# Mutating a minibinder against a cyanobacterial DUF1257 protein

A phenylalanine sits in the loop between a long helix and the last strand of the target, a DUF1257 domain-containing protein from Cyanobacteriota. Its ring marks one end of the site for a 93-residue minibinder. All structures and effects on binding described here come from computation, not from experiment.

Target sequence: MSHLSILPTAYTRADLLETALQHEGFDVAKSAVMAPFNGKSHLVDLLANLPDGSPSLGWGLGSDGVITMVGDLQRLARHQSLEARLQRVARRYALLAALESMDCFGSSATMIIESF

Starting binder: MTKKEIRELKKNAVRIRIEENGIEFDIYIVPLPLGKFLVVYEIFAEDDDDDDEYDFEVDAVTKNFKKLFKFAKKIMKSGKPKKFNKLRKLLEQ

The two are predicted to dock like this:
């Protein structure tokens, strides 16, 4: 019935991901256990919840620095508002990463960052 | 991916525009489903109307952004970027 999937992501910075999640309204717990419907547990580095009864989502940092997402894809597909919010999380993450990366660029250029 | 599809995706992007020495480097970071990203960039130069647009999917935005900014600095000094395939491979590492 309930089934958790593990999906690769392009995230590599759990601190930036945590900030992006919080900015988009998630309650975030670190080093948490994600319990699927039938009682099996999964350890995640970040566990995110919304107060509206949306399914929980987790992220785990692998040894290679790649972050994987853990979640019930069938429930996620049924919650279009959650998918849209996750896309805003990705956009926020990209903004944070871009701002951090531009600190290394020289001062001789004009730089403008826009987020729509 | 078609140019029309890219233009639609750019509407939700984080845009970074870098301008120096008559060269404009526009970078769009497009969020894709489930924590993936598409990077699209355009390079414009005043004395050579070479308006090439390039796209690639990246595995890690933070790691690849330093490489992208280093590449942009080299292009802006030289004025004629001829090695975008090498950039794509570098960013995918």
């Amino acid at each position: 019935m309930s089934h958790l999937s593990i999906l690769p992501t392009a995230y590599t910075r759990a601190d930036l991901l945590e900030t992006a999640l919080q900015h988009e309204g998630f309650d975030v717990a670190k080093s948490a256990v994600m319990a699927p419907f039938n009682g099996k547990s999964h350890l995640v580095d970040l566990l995110a919840n919304l107060p509206d009864g949306s399914p929980s989502l987790g992220w785990g940092l692998g040894s290679d620095g790649v972050i994987t997402m853990v979640g019930d894809l069938q429930r996620l597909a049924r919650h279009q508002s959650l998918e849209a919010r996750l896309q805003r999380v990705a956009r926020r993450y990209a903004l944070l990463a871009a701002l951090e990366s531009m600190d290394c660029f020289g001062s001789s250029a004009t730089m403008i960052i826009e987020s729509f | 991916m078609t140019k029309k599809e890219i233009r639609e995706l750019k509407k939700n992007a984080v845009r970074i525009r870098i301008e120096e020495n008559g060269i404009e480097f526009d970078i769009y970071i497009v969020p894709l489903p489930l924590g993936k990203f598409l990077v699209v960039y355009e390079i414009f130069a005043e004395d050579d109307d070479d308006d090439d647009e390039y796209d690639f999917e990246v595995d890690a935005v933070t790691k690849n952004f330093k490489k992208l900014f280093k590449f942009a600095k080299k292009i802006m000094k030289s004025g004629k970027p001829k090695k975008f395939n090498k950039l794509r491979k570098l960013l995918e590492q």

The binder's first strand pairs with the target's last, with backbone hydrogen bonds from R15, R17 and E19 to target E114, I112 and T110. Binder I29, P31, F37, F65 and F69 lie along the target helix, and K73 meets the loop phenylalanine, target F105.

Each design is made from, and compared with, the reference: the best design so far, initially the starting binder. All mutations are in the binder.

## V14F+I18H+E19D

This design ranks far lower than the reference. Originally, V14 rests against target R91 and L95, I18 against target F105 and M111, and E19 pairs with target T110. The mutant cannot be placed reliably. Crowding by phenylalanine or a polar histidine in a hydrophobic patch could unsettle the first strand, but their effects cannot be separated.

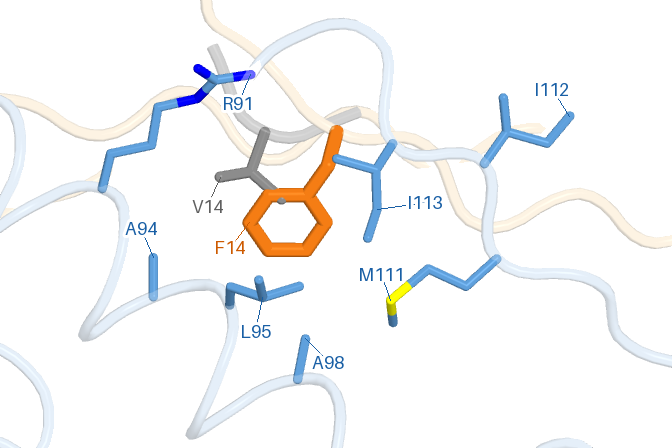
V14F near target R91, L95 and I113, with the old side chain gray, the new one orange and target residues blue. The close-ups each come from a single predicted structure, whose polar contacts are dashed; some don't hold up in repeat predictions, and the text doesn't count them.

## P31S+F37H+A60L

These mutations are predicted to weaken binding. In the second strand, S31 keeps proline's contacts with target A90 and R91 but loses Q87. In the third, F37 spans target A10, Y11, A90 and Y93, whereas histidine reaches only A94. Position 60 makes no lasting contact either way. Reduced hydrophobic packing is a plausible cause.

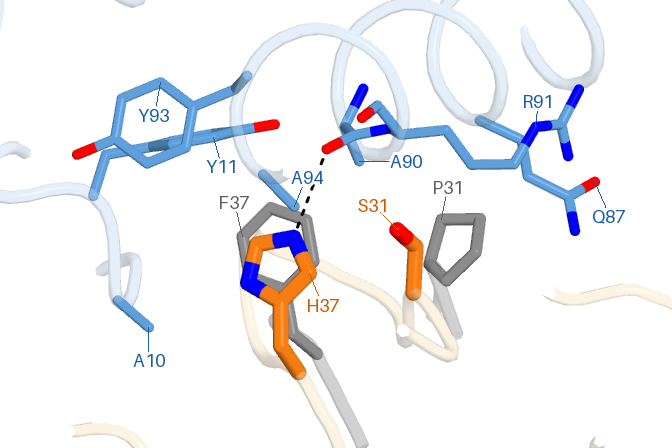
F37H and P31S beside target A10, Y11, Q87, A90 and Y93.

## P31K

On its own, P31K scores far below the reference and yields no dependable model of the complex. Proline fits a compact ring against target Q87, A90 and R91. A long, positive lysine probably suits this spot poorly, especially beside an arginine, and it also removes proline's restraint on the backbone.

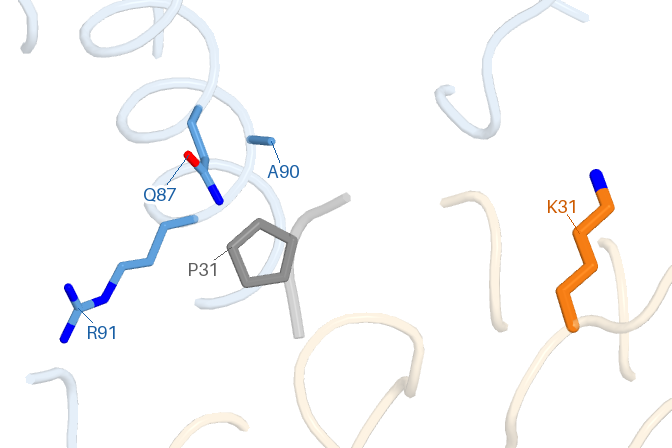
P31K laid onto the reference pose, with target Q87, A90 and R91.

## E19N

E19N is predicted to be harmless, but brings no gain and is not kept. The backbone hydrogen bond to target T110 gives way to a glancing contact with target S108, while binder K63 gains a backbone hydrogen bond to target T12. Glutamate's charge appears dispensable here.

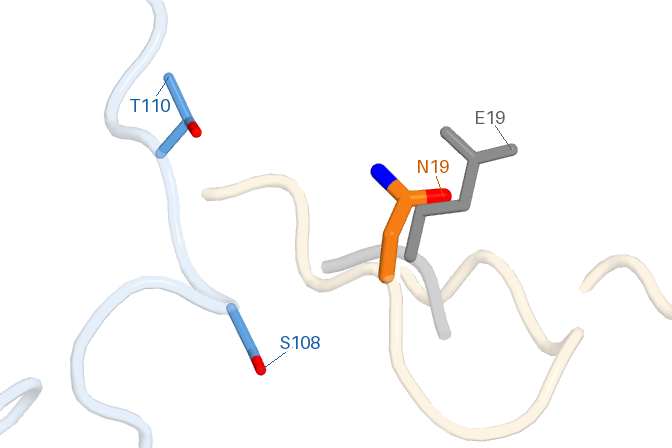
E19N beside target S108 and T110.

## A13V+R15K+K66R

The combination ranks lower. Position 13 stays at the fringe, and K15 preserves the salt bridge and backbone pairing with target E114. In the second helix, R66 newly engages target S101, D103 and C104. Meanwhile, binder I16 loses target A98 and binder P31 loses target Q87. These mixed changes do not clearly explain the decline.

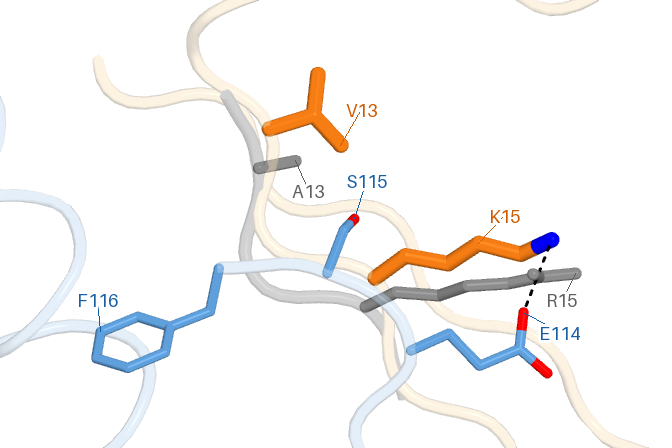
R15K and A13V near target E114, S115 and F116.

## R17Q+V58S+M76H

This set is predicted to be harmful. The binder shifts and the strand pairing slips by two residues: position 17 bonds to target T110 instead of I112, and R15 to target I112 instead of E114. Binder E19 loses its partner. H76 gives up methionine's light touch on target F105, while position 58 remains off the interface. The slip may explain the result, though no single mutation can be blamed.

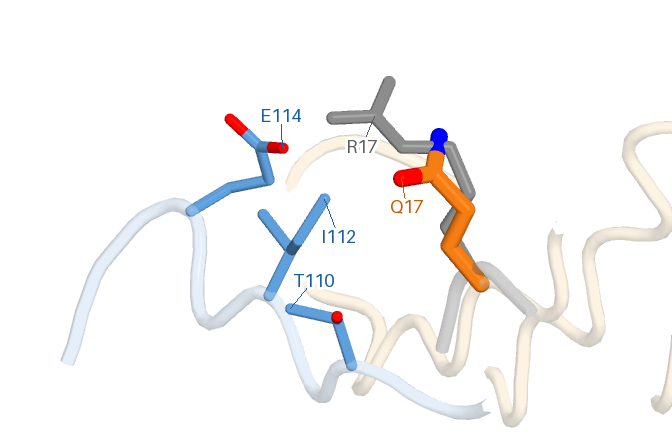
R17Q opposite target T110, I112 and E114.

## V14D

Aspartate at position 14 scores below the reference. It gains a salt bridge with target R91 and a hydrogen bond to target S115, but abandons valine's contact with target L95. Binder P31 also loses some of its hold on the helix. The new polar bonds probably fail to repay the lost packing and the cost of stripping water from a charge.

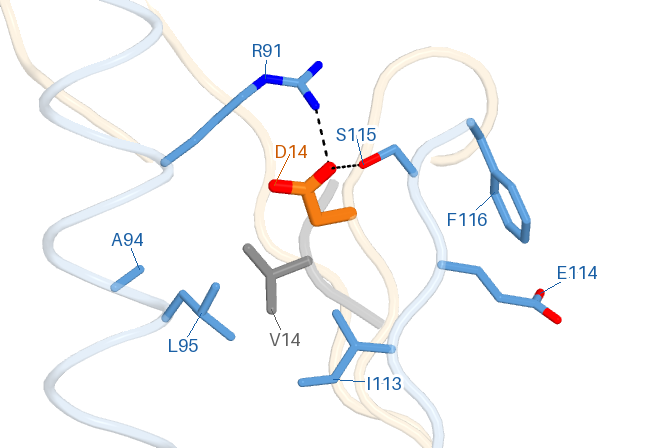
V14D among target R91, L95, I113 and S115.

## E19P+E20L+F69M

This design falls far below the reference, with no trustworthy bound arrangement. Proline lacks the amide hydrogen used in strand pairing, here with target T110. Leucine cannot reproduce E20's hydrogen bond to target S108, and methionine replaces the ring lying on target S101. Any of these could contribute.

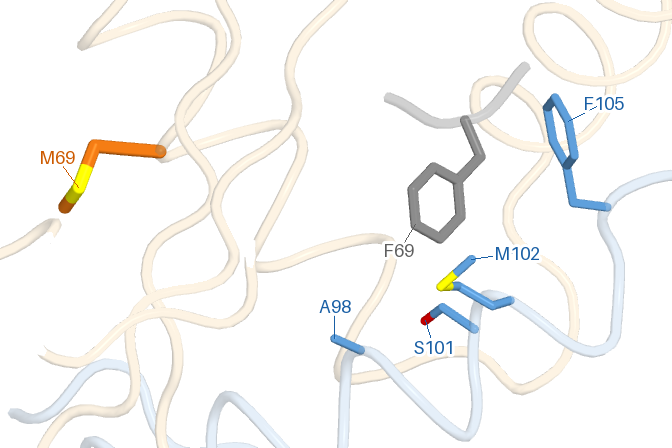
F69M laid onto the reference pose, near target A98, S101, M102 and F105.

## I16F+P31T+A60V

Binding is predicted to weaken greatly, and the binder's placement is uncertain. In the reference, I16 sits against target A98 and I113, between helix and strand, where a phenyl ring may be too large. Threonine also replaces the proline facing target A90 and R91, so the cause is unresolved. A60 has no steady target contact to lose.

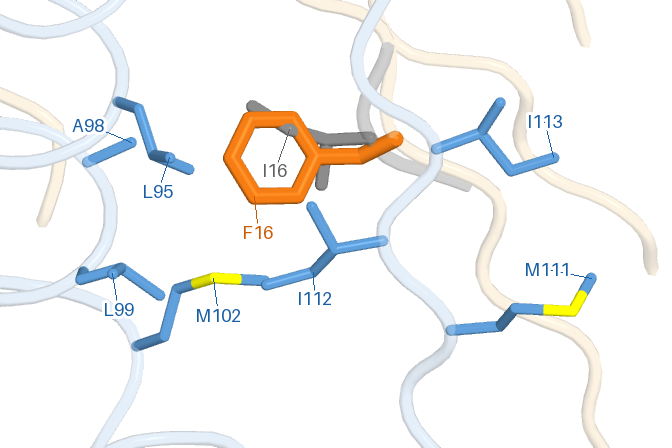
I16F among target L95, A98, M102, M111 and I113.

## N12A+E19R+F69Y

These mutations rank far lower and leave no reliable contacts to inspect. N12 only brushes target R91 in the reference. E19R reverses a charge on the paired strand, and F69Y adds a hydroxyl to the ring against target S101. Burying that hydroxyl could be costly, but it is not tested alone.

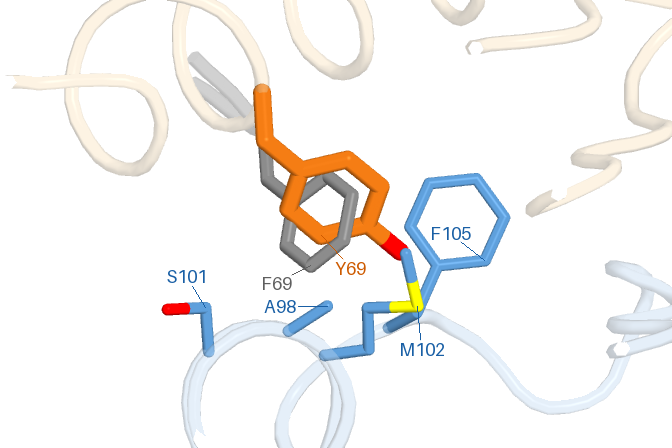
F69Y facing target A98, S101, M102 and F105.

## K11Q+L34N+F69E

This trio is predicted to be very harmful, and no convincing complex emerges. K11 and L34 make only faint target contacts to begin with. F69E puts a charge in place of an aromatic ring against the target helix at S101, making it a reasonable but unproven suspect.

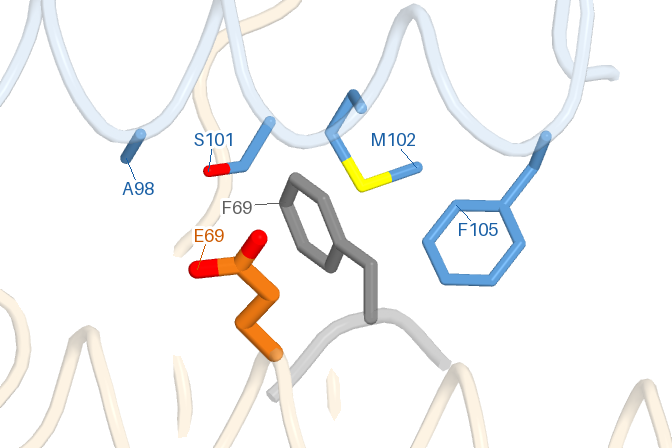
F69E near target A98, S101, M102 and F105.

## I29W

Tryptophan at position 29 scores far below the reference. The original isoleucine, in the second strand, lies against target A94. Alanine lets a partner approach closely, so there is probably no room for an indole ring, although the mutant gives no dependable structure to confirm this.

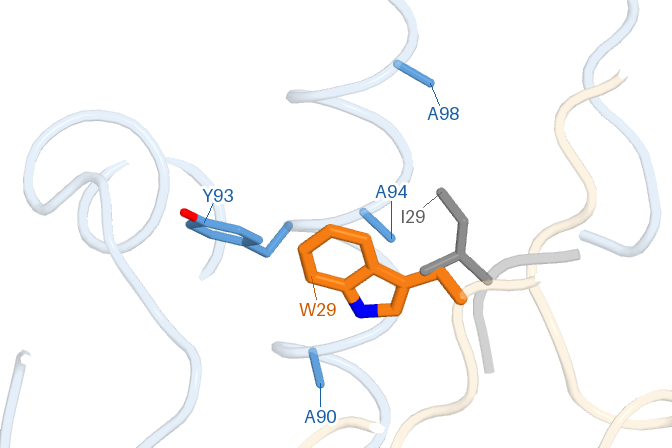
I29W opposite target A90, Y93, A94 and A98.

## R15H+R17M+K73F

This design ranks about level with the reference and is set aside. H15 and M17 only graze the target strand, losing the arginines' backbone bonds and the salt bridge to target E114. Binder I18 loses target F105, while F73 keeps that contact and adds target G106. Packing at the loop might offset the losses, but the contacts do not settle it.

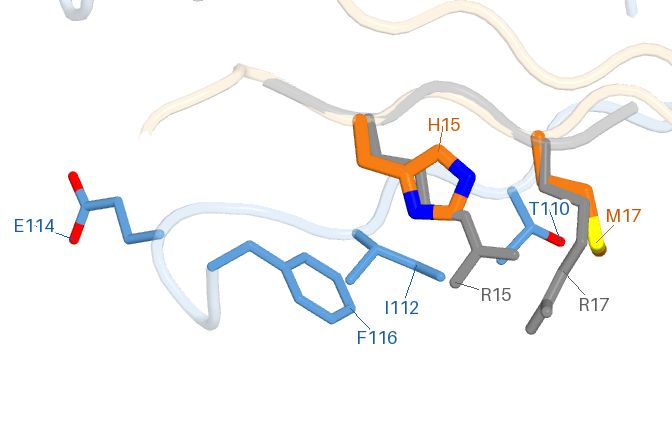
R15H and R17M along target T110, I112, E114 and F116.

## L34P+K66R+K73A

Together these are predicted to strengthen binding, and the design becomes the reference. Where L34 skims several target residues, P34 settles against target V66, perhaps stiffening the binder loop. K66 has no stable partner, but R66 forms a salt bridge with target D103 and touches C104. The small A73 meets target C104 as well as F105.

Elsewhere, binder F25, P31 and P33 gain target F105, A94 and T9, respectively, while I16 and P31 lose target A98 and Q87. A closer fit at both ends of the site may explain the gain. Credit belongs to the set, since K66R also appears in an earlier, lower-ranking design.

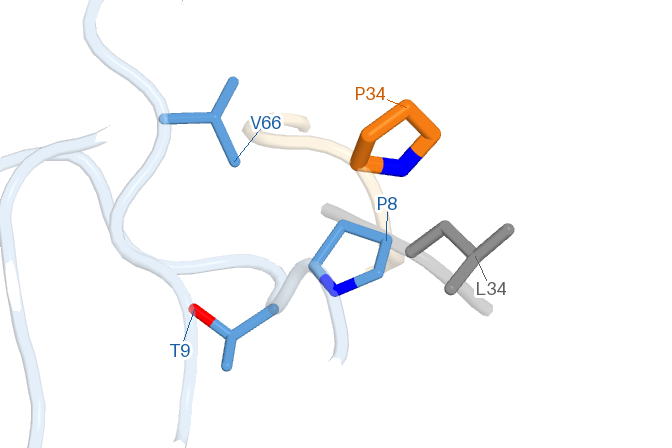
L34P, with the old binder laid onto the new pose, near target P8, T9 and V66.

## F65L

F65L scores above the new reference and is carried forward. In the second helix, phenylalanine contacts target A97 and A98, whereas leucine touches only A97. Binder A72 also loses target F105. Contacts alone do not explain the improvement, though a smaller hydrophobic side chain may sit more comfortably against these alanines.

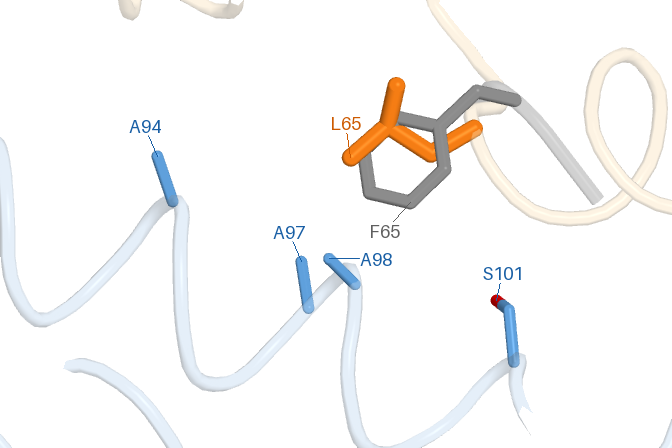
F65L facing target A94, A97, A98 and S101.

## K77L

K77L ranks lower and is dropped. The lysine, in the second helix, has no lasting target contact. Leucine reaches target F105, and binder I27 now does too, so the added packing does not account for the decline. An exposed lysine may simply suit this part of the helix better.

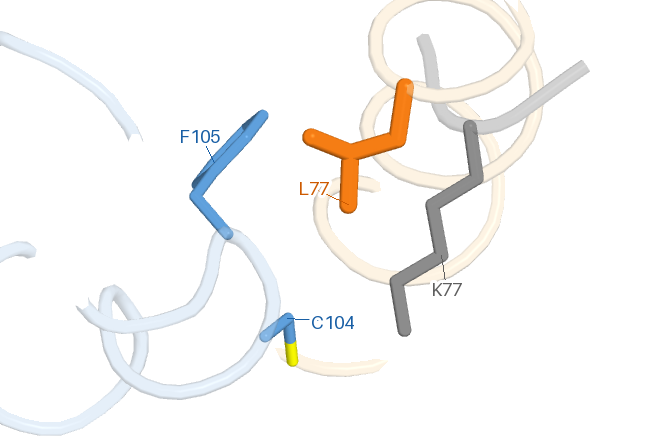
K77L beside target C104 and F105.

## L34P+F65L+K66R+K73A

The best design overall carries these four mutations. It ranks far higher than the starting binder, and its interface is predicted with confidence.

Final binder: MTKKEIRELKKNAVRIRIEENGIEFDIYIVPLPPGKFLVVYEIFAEDDDDDDEYDFEVDAVTKNLRKLFKFAAKIMKSGKPKKFNKLRKLLEQ

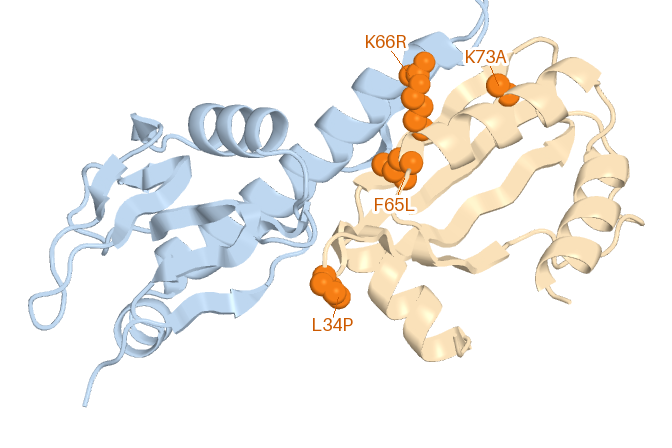
The final complex, with the target pale blue, the binder pale orange and the mutated side chains as orange spheres.

## What this target wants from a binder

The predictions favor a binder strand whose positions 15, 17 and 19 pair with target E114, I112 and T110. These positions tolerate some side-chain changes. Between them, aliphatic V14, I16 and I18 cover target L95, M102 and M111, while binder E20 hydrogen-bonds to target G106 and S108.

Along the alanine-rich target helix, the favored binder residues are a compact P31, medium-sized I29 and L65, and an aromatic F37. Target F105 is surrounded by nonpolar binder side chains: I18, F25, F69, A73 and M76. The small A73 is favored as part of a set with R66, which pairs with target D103, and P34, which rests on target V66.

The predictions argue against aspartate at binder position 14, tryptophan at 29, lysine at 31 and leucine at 77. Keeping F69 and the strand register is also prudent, though that evidence comes only from combined mutations. On this surface, an extra salt bridge or hydrophobic contact does not by itself improve predicted binding, and a side chain of fitting size appears to matter more.